Q: The target is a DUF3168 domain-containing protein from Hyphomicrobiales.

Target sequence: MSSDPSLALQAAFLHAIVDGAPAVAGRVYDTPPASAVFPYVTIGEIQVNADLADCYGGSESFVDVHVWSRAVGFPEAKRIADGIRDALHDVELTLEDHSLGLLHFRDARTLRDPDGVTNHIAMTFRALTQPA

Starting nanobody, numbered sequentially: QVQLVESGGGLVQAEGSLRLSCLVSGDIFSSASLGWYRQAPGKQREFVARITSFGSIRYADSVRGRFTISKDNSKKTLYLQMGSLQPEDTAVYYCRLSYERVYWGQGTQVTVSS

Backbone model:
């Protein structure tokens, strides 16, 4: 409950992504609406390793971020992803009830959805946090 | 063992320039995110500039256009070229390296006199 950083991370990511990806015009969702306008971003699963060593007193979290685009080809999605990476990687975000020790971009995969028209970049970030 | 050693600080008059250097020991320099922070007396440490391993650069608004961050992977050295210095830039400047962990240098004093 209070030691789980997931809600704080999601809120901080939402704010940072809105600033770092102006092309999505604030369309950053947990669960997108059925009629979501492209491009948009979703903050996906947050995996929290609750057993991060006691000597740190905190958590290691992996946060998924997804870019969705229907422009021709991948350039729009890639520009949005670059902006997200720049807004988050090694940036000191303010977290409610937690301190952020480290935030790093880990990887991205470029995908085409089965519908053949939706471009998707799946990104993963690693965060180390402690209760504040 | 990663150690960060800053140098290049000193006393300079307003509108002057200084170049800070941070020599990093260890093999992770080229893979790490590197940056400069500063702390004025009685204030919290604040972000100044950062350069990532993939070349992305960010500056605090207060220094944009006056400071330039750069690095030399072969010399394992991070630089901060500071121009148009003002008294409010007076602070201890710290080198920061972020990889699997965060490492800090001990800092170098920059004093800007009017």
């Amino acid at each position: 409950m209070s030691s789980d950083p997931s809600l704080a991370l999601q809120a901080a990511f939402l704010h940072a992504i809105v600033d770092g990806a102006p092309a999505v015009a604030g369309r950053v969702y947990d669960t997108p609406p059925a009629s979501a306008v492209f491009p948009y971003v979703t903050i996906g699963e947050i995996q929290v390793n609750a057993d991060l060593a006691d000597c740190y007193g905190g958590s290691e979290s992996f946060v998924d971020v997804h870019v969705w685009s229907r422009a021709v080809g991948f350039p729009e999605a890639k520009r949005i992803a670059d902006g997200i990476r720049d807004a988050l990687h090694d940036v000191e975000l303010t977290l409610e009830d937690h301190s952020l020790g480290l935030l790093h971009f880990r990887d991205a995969r470029t995908l085409r959805d089965p519908d053949g028209v939706t471009n998707h970049i799946a990104m993963t970030f690693r965060a180390l946090t402690q209760p504040a | 063992q990663v150690q960060l050693v800053e140098s290049g600080g000193g006393l300079v008059q307003a509108e002057g320039s200084l170049r800070l250097s941070c020599l990093v020991s260890g093999d992770i320099f080229s893979s790490a995110s590197l940056g400069w922070y500063r702390q004025a007396p009685g204030k919290q440490r604040e972000f100044v500039a950062r350069i990532t391993s993939f070349g992305s650069i960010r500056y605090a608004d207060s220094v944009r256009g006056r400071f330039t961050i750069s690095k030399d992977n072969s010399k394992k050295t991070l630089y901060l070229q500071m121009g148009s210095l003002q008294p409010e830039d007076t602070a201890v400047y710290y080198c920061r390296l972020s990889y699997e962990r965060v490492y800090w240098g001990q800092g170098t004093q920059v004093t800007v006199s009017s």

A: All structures and binding effects discussed here are computed, not measured.

Q: The first step swaps R50H, F54W and Y99Q into the nanobody. Does that damage binding?

A: It doesn't; predicted binding improves greatly, making this the best design so far. W54, in CDR2, keeps phenylalanine's packing against target R85 and H89, reaches target F105 and hydrogen-bonds to target D86. Its larger ring and added NH may explain the gain, though the swaps aren't separated. H50, also in CDR2, still rests on target D90, but binder positions 50 and 58 lose their bonds to the target's backbone. Q99, in CDR3, keeps its backbone bond to target H104.

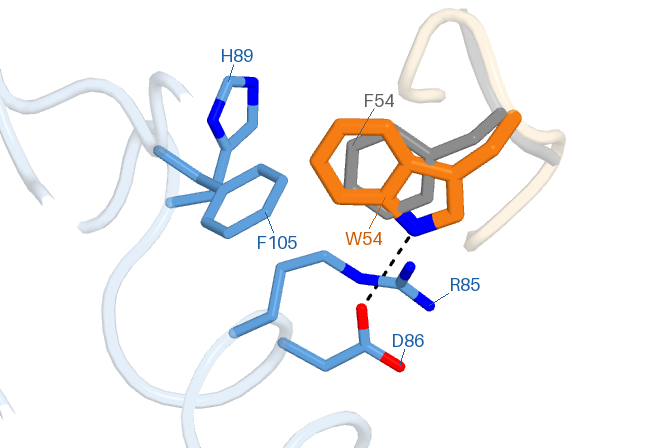
F54W, with the old side chain gray, the new one orange, and target R85, D86, H89 and F105 blue. In every panel, a dashed line is a polar contact in that particular model; only those that persist from model to model count as bonds in the text.

Q: I need a binder at least as good as that one. Does W54F with V102S clear the bar?

A: No, it is predicted to fall far short, with no reliable binding pose. Phenylalanine cannot make tryptophan's bond to target D86, and serine removes a nonpolar CDR3 side chain that grazes target G101 and L102. Either loss could contribute.

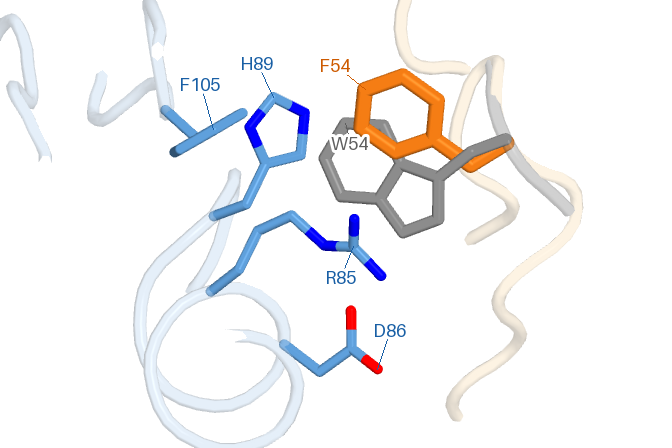
W54F overlaid on the earlier pose, with target R85, D86, H89 and F105.

Q: Is a variant with T52I, S56G and V102L worth pursuing?

A: No, it is expected to bind far worse. I52 still packs against target H89 and L102 settles against target G101 and L102, but binder positions 54 and 56 lose their hydrogen bonds to target D86. Glycine's flexibility or isoleucine's bulk may unsettle CDR2.

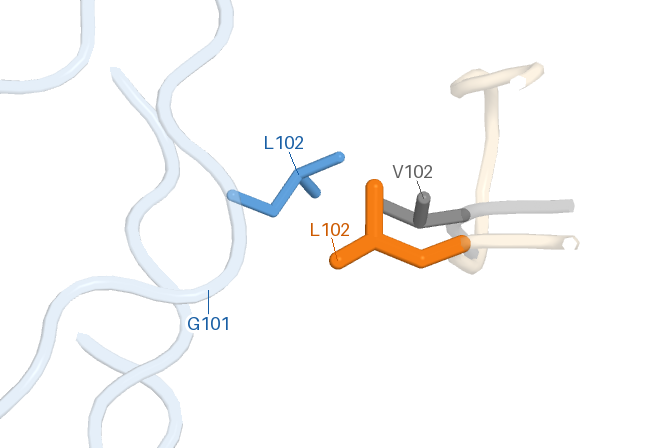
V102L beside target G101 and L102.

Q: Does S33V, in CDR1, damage binding?

A: It doesn't; modelled binding is about the same, and S33 stays. Valine gives up serine's hydrogen bond to target D90 but packs against target H89 and D90, while binder H50 gains a bond to that aspartate, perhaps compensating.

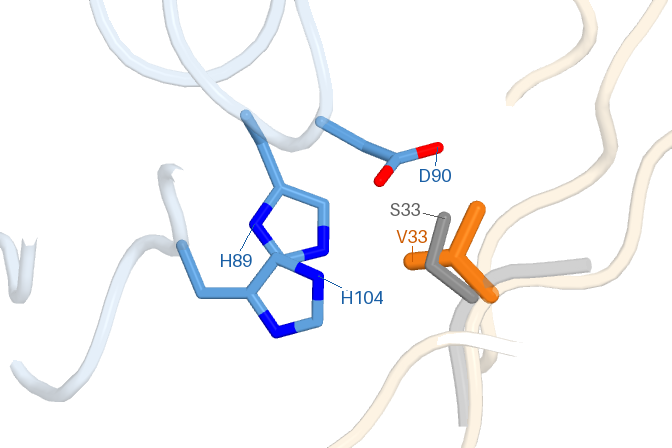
S33V beside target H89, D90 and H104.

Q: Do S56R, R58M and R101H together at least match the best design so far?

A: No, they fall far short in the prediction, which finds no convincing complex. Beforehand, S56 bonds to target D86, R58 lies against target V91, and R101, in CDR3, has no steady contact. That makes the two CDR2 swaps the likelier causes.

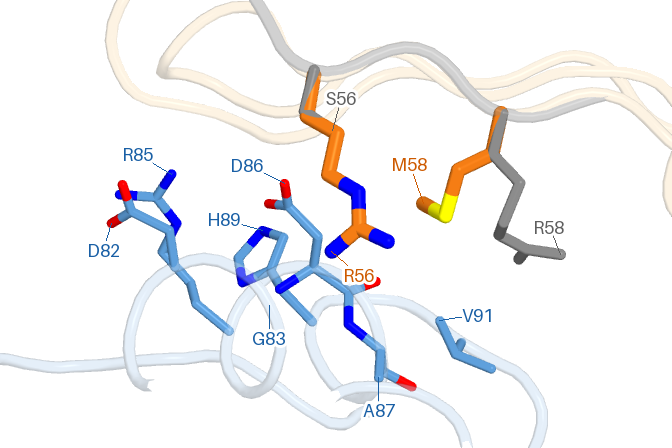
R58M and S56R overlaid on the earlier pose, with target residues including R85, D86, H89 and V91.

Q: Is the combination of T52I, S56P and S98I worth pursuing?

A: No, computed binding is far worse, and the pose is uncertain. Isoleucine removes the CDR3 hydroxyl with which S98 bonds to target D90 and H104. Proline may also distort CDR2 near target D86, so the blame can't be assigned.

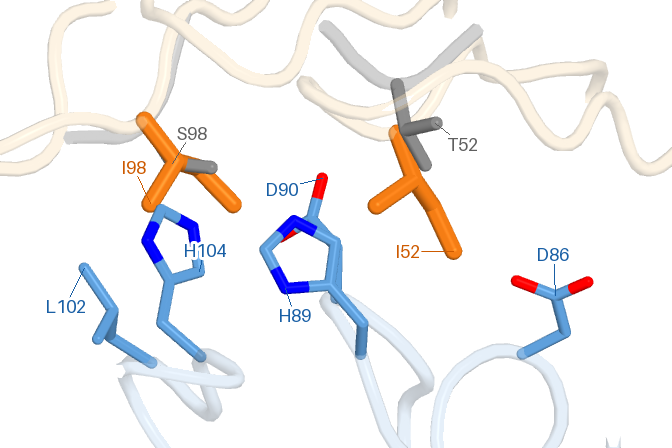
S98I and T52I overlaid on the earlier pose, with target D86, H89, D90, L102 and H104.

Q: Assess whether R101E damages binding.

A: It doesn't; predicted binding is stable, and the swap isn't kept. Neither side chain touches the target steadily, which probably explains why reversing the charge is tolerated. Binder E100 gains a salt bridge to target R106, without evident benefit.

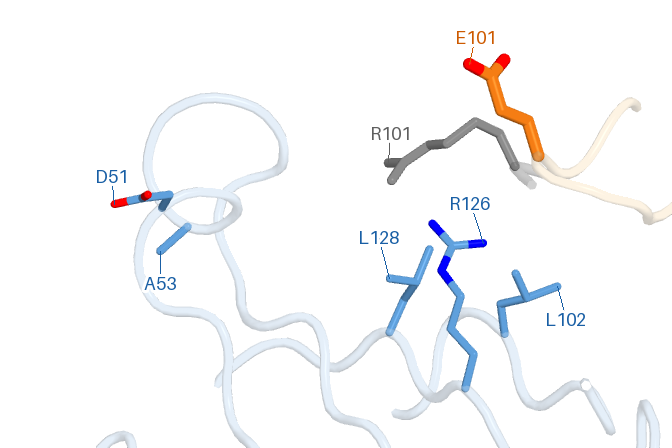
R101E with target D51, A53, L102, R126 and L128.

Q: Does S56N clear the bar set by the best design so far?

A: Yes, it is predicted to surpass it, and N56 is carried forward. Serine's hydrogen bond to target D86 gives way to packing against the same residue. The longer amide may fit there better, though the contacts don't clearly explain the gain.

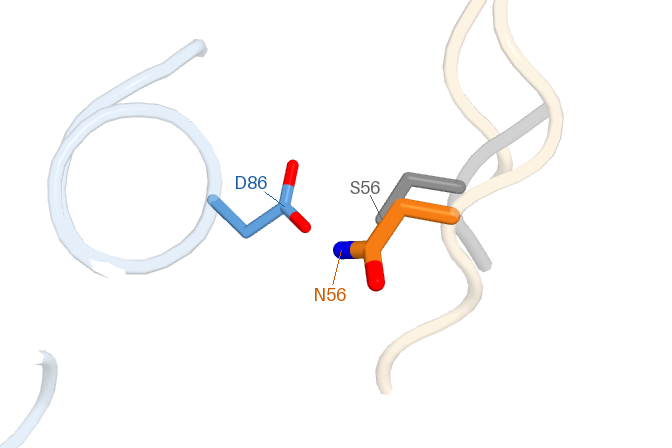
S56N beside target D86.

Q: Is it worth adding S33L, T52R and R58K?

A: No, expected binding is far worse, with no dependable pose. S33 and T52 are small residues against target D90 and H89, so larger ones may crowd that loop. Lysine may also alter R58's packing against target V91.

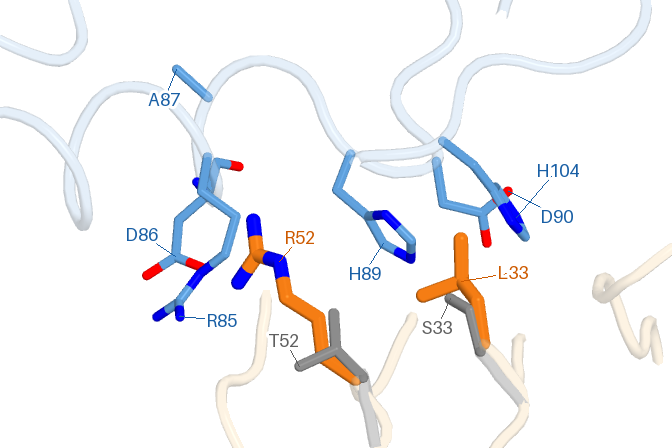
T52R and S33L overlaid on the earlier pose, with target residues including D86, H89, D90 and H104.

Q: Do R96Y and V102I, both in CDR3, damage binding?

A: They do; predicted binding suffers badly, and the nanobody can't be placed with confidence. Tyrosine cannot replace R96's salt bridge to target D90. That seems more disruptive than one extra carbon near target G101 and L102, but neither swap is isolated.

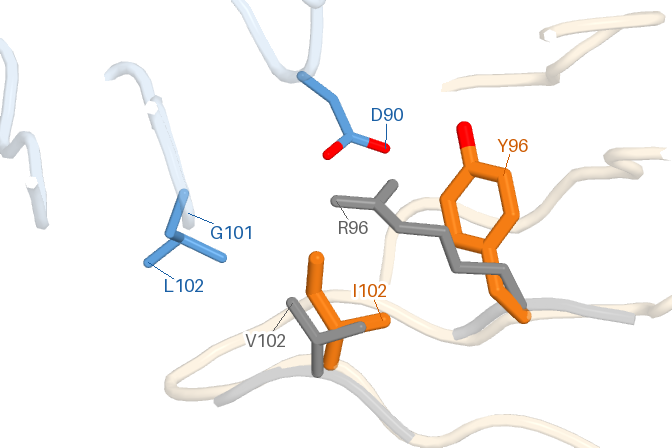
V102I and R96Y overlaid on the earlier pose, with target D90, G101 and L102.

Q: Is a variant with S33N, W54R and R96I at least as good as the best design so far?

A: No, its computed binding falls far short, with no settled pose. It changes two partners of target D90, removing the salt bridge, and puts a positive charge where tryptophan lies against target R85 and H89. Any of these could hurt.

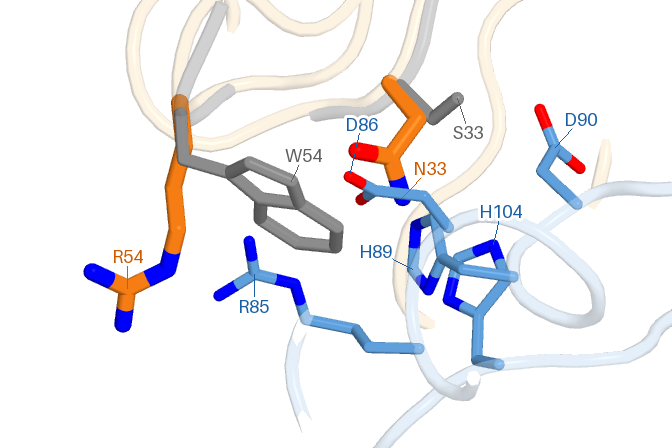
W54R and S33N overlaid on the earlier pose, with target R85, D86, H89, D90 and H104.

Q: Is W54T alone worth pursuing?

A: No, it is predicted to bind far worse, and no trustworthy complex emerges. Threonine is probably too small to cover target R85 and H89 or reach target D86 as tryptophan does. This single swap ties the loss to position 54.

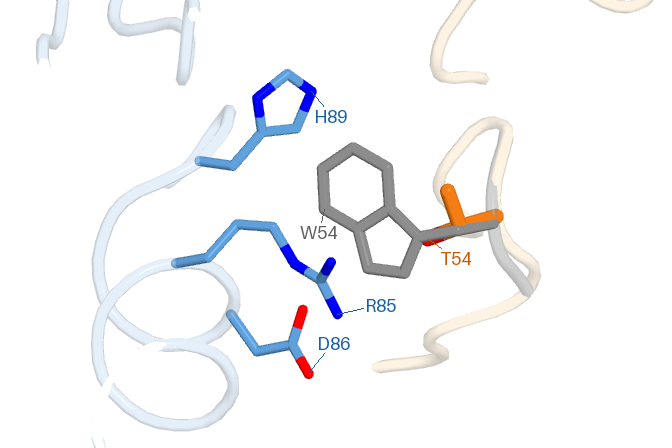
W54T overlaid on the earlier pose, with target R85, D86 and H89.

Q: Does S98A damage binding?

A: It does; modelled binding drops sharply, leaving the pose in doubt. Alanine lacks only serine's hydroxyl, so that group's hydrogen bonds to target D90 and H104 appear central to the interface.

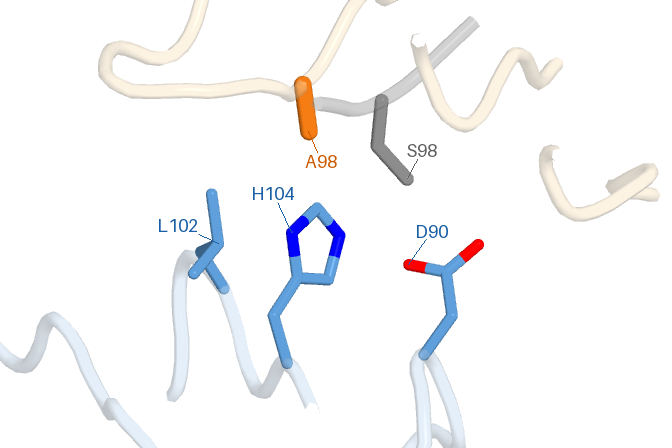
S98A beside target D90, L102 and H104.

Q: Do R58Y, S98V and Q99L together clear the bar?

A: No, they are expected to fall far short, without a credible pose. Valine also lacks the S98 hydroxyl, which may be explanation enough. The effects of tyrosine near target V91, and of leucine where the binder's backbone bonds to target H104, can't be separated.

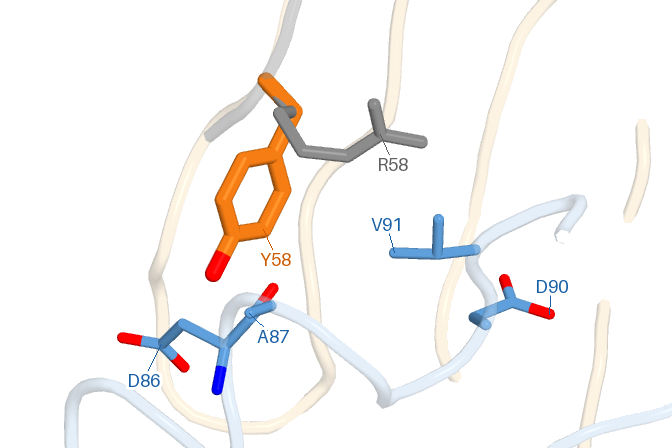
R58Y overlaid on the earlier pose, with target D86, A87, D90 and V91.

Q: Is T52V with S53E, both in CDR2, worth pursuing?

A: Yes, it is predicted to bind better, and both swaps are kept. Valine, shaped much like threonine, still packs against target H89, and E53 hydrogen-bonds to that histidine where the shorter serine has no steady contact. Binder H50 and R58 gain bonds to target D90, while W54 loses its bond to target D86 and N56 its packing there. A closer hold on the target's H89 and D90 may outweigh those losses, though neither swap can take sole credit.

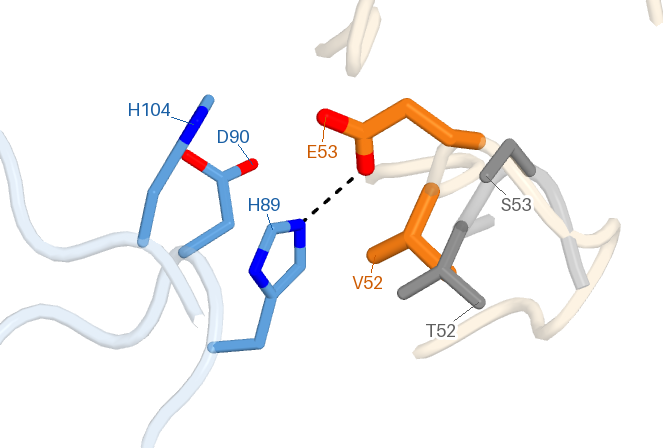
T52V and S53E beside target H89, D90 and H104.

Q: Which design is best overall?

A: The one carrying R50H, T52V, S53E, F54W, S56N and Y99Q. It is predicted to bind far better than the start, with a confidently modelled interface.

Its sequence: QVQLVESGGGLVQAEGSLRLSCLVSGDIFSSASLGWYRQAPGKQREFVAHIVEWGNIRYADSVRGRFTISKDNSKKTLYLQMGSLQPEDTAVYYCRLSQERVYWGQGTQVTVSS

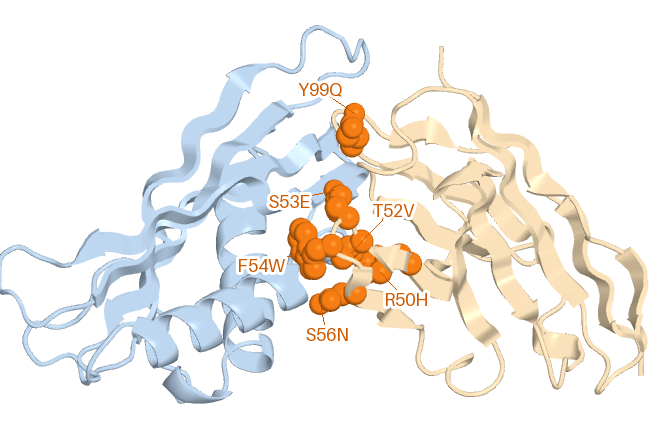
The final complex, with the target pale blue, the binder pale orange and side chains that differ from the start as orange spheres.

Q: What does this target want from a binder?

A: The predictions favor surrounding target D90 with polar partners: a hydroxyl at binder position 98 that also reaches target H104, a positive charge at 96, and hydrogen bonds from H50 and R58. They also favor tryptophan at 54, spread across target R85, H89 and F105. Single swaps support S98 and W54 most directly, while the case for R96 rests on combined swaps.

Nearby, they favor asparagine at 56, and compact valine at 52 paired with glutamate at 53 against target H89. Position 33 accepts serine or valine, and 101 either charge. Binder Y37, E100 and V102 add contacts with target E92, R126 and L102, respectively, though their individual importance is untested.

Avoid shrinking W54 or removing the S98 hydroxyl. More tentatively, avoid uncharged residues at 96, bulky ones at 33 and 52, and glycine, proline or arginine at 56.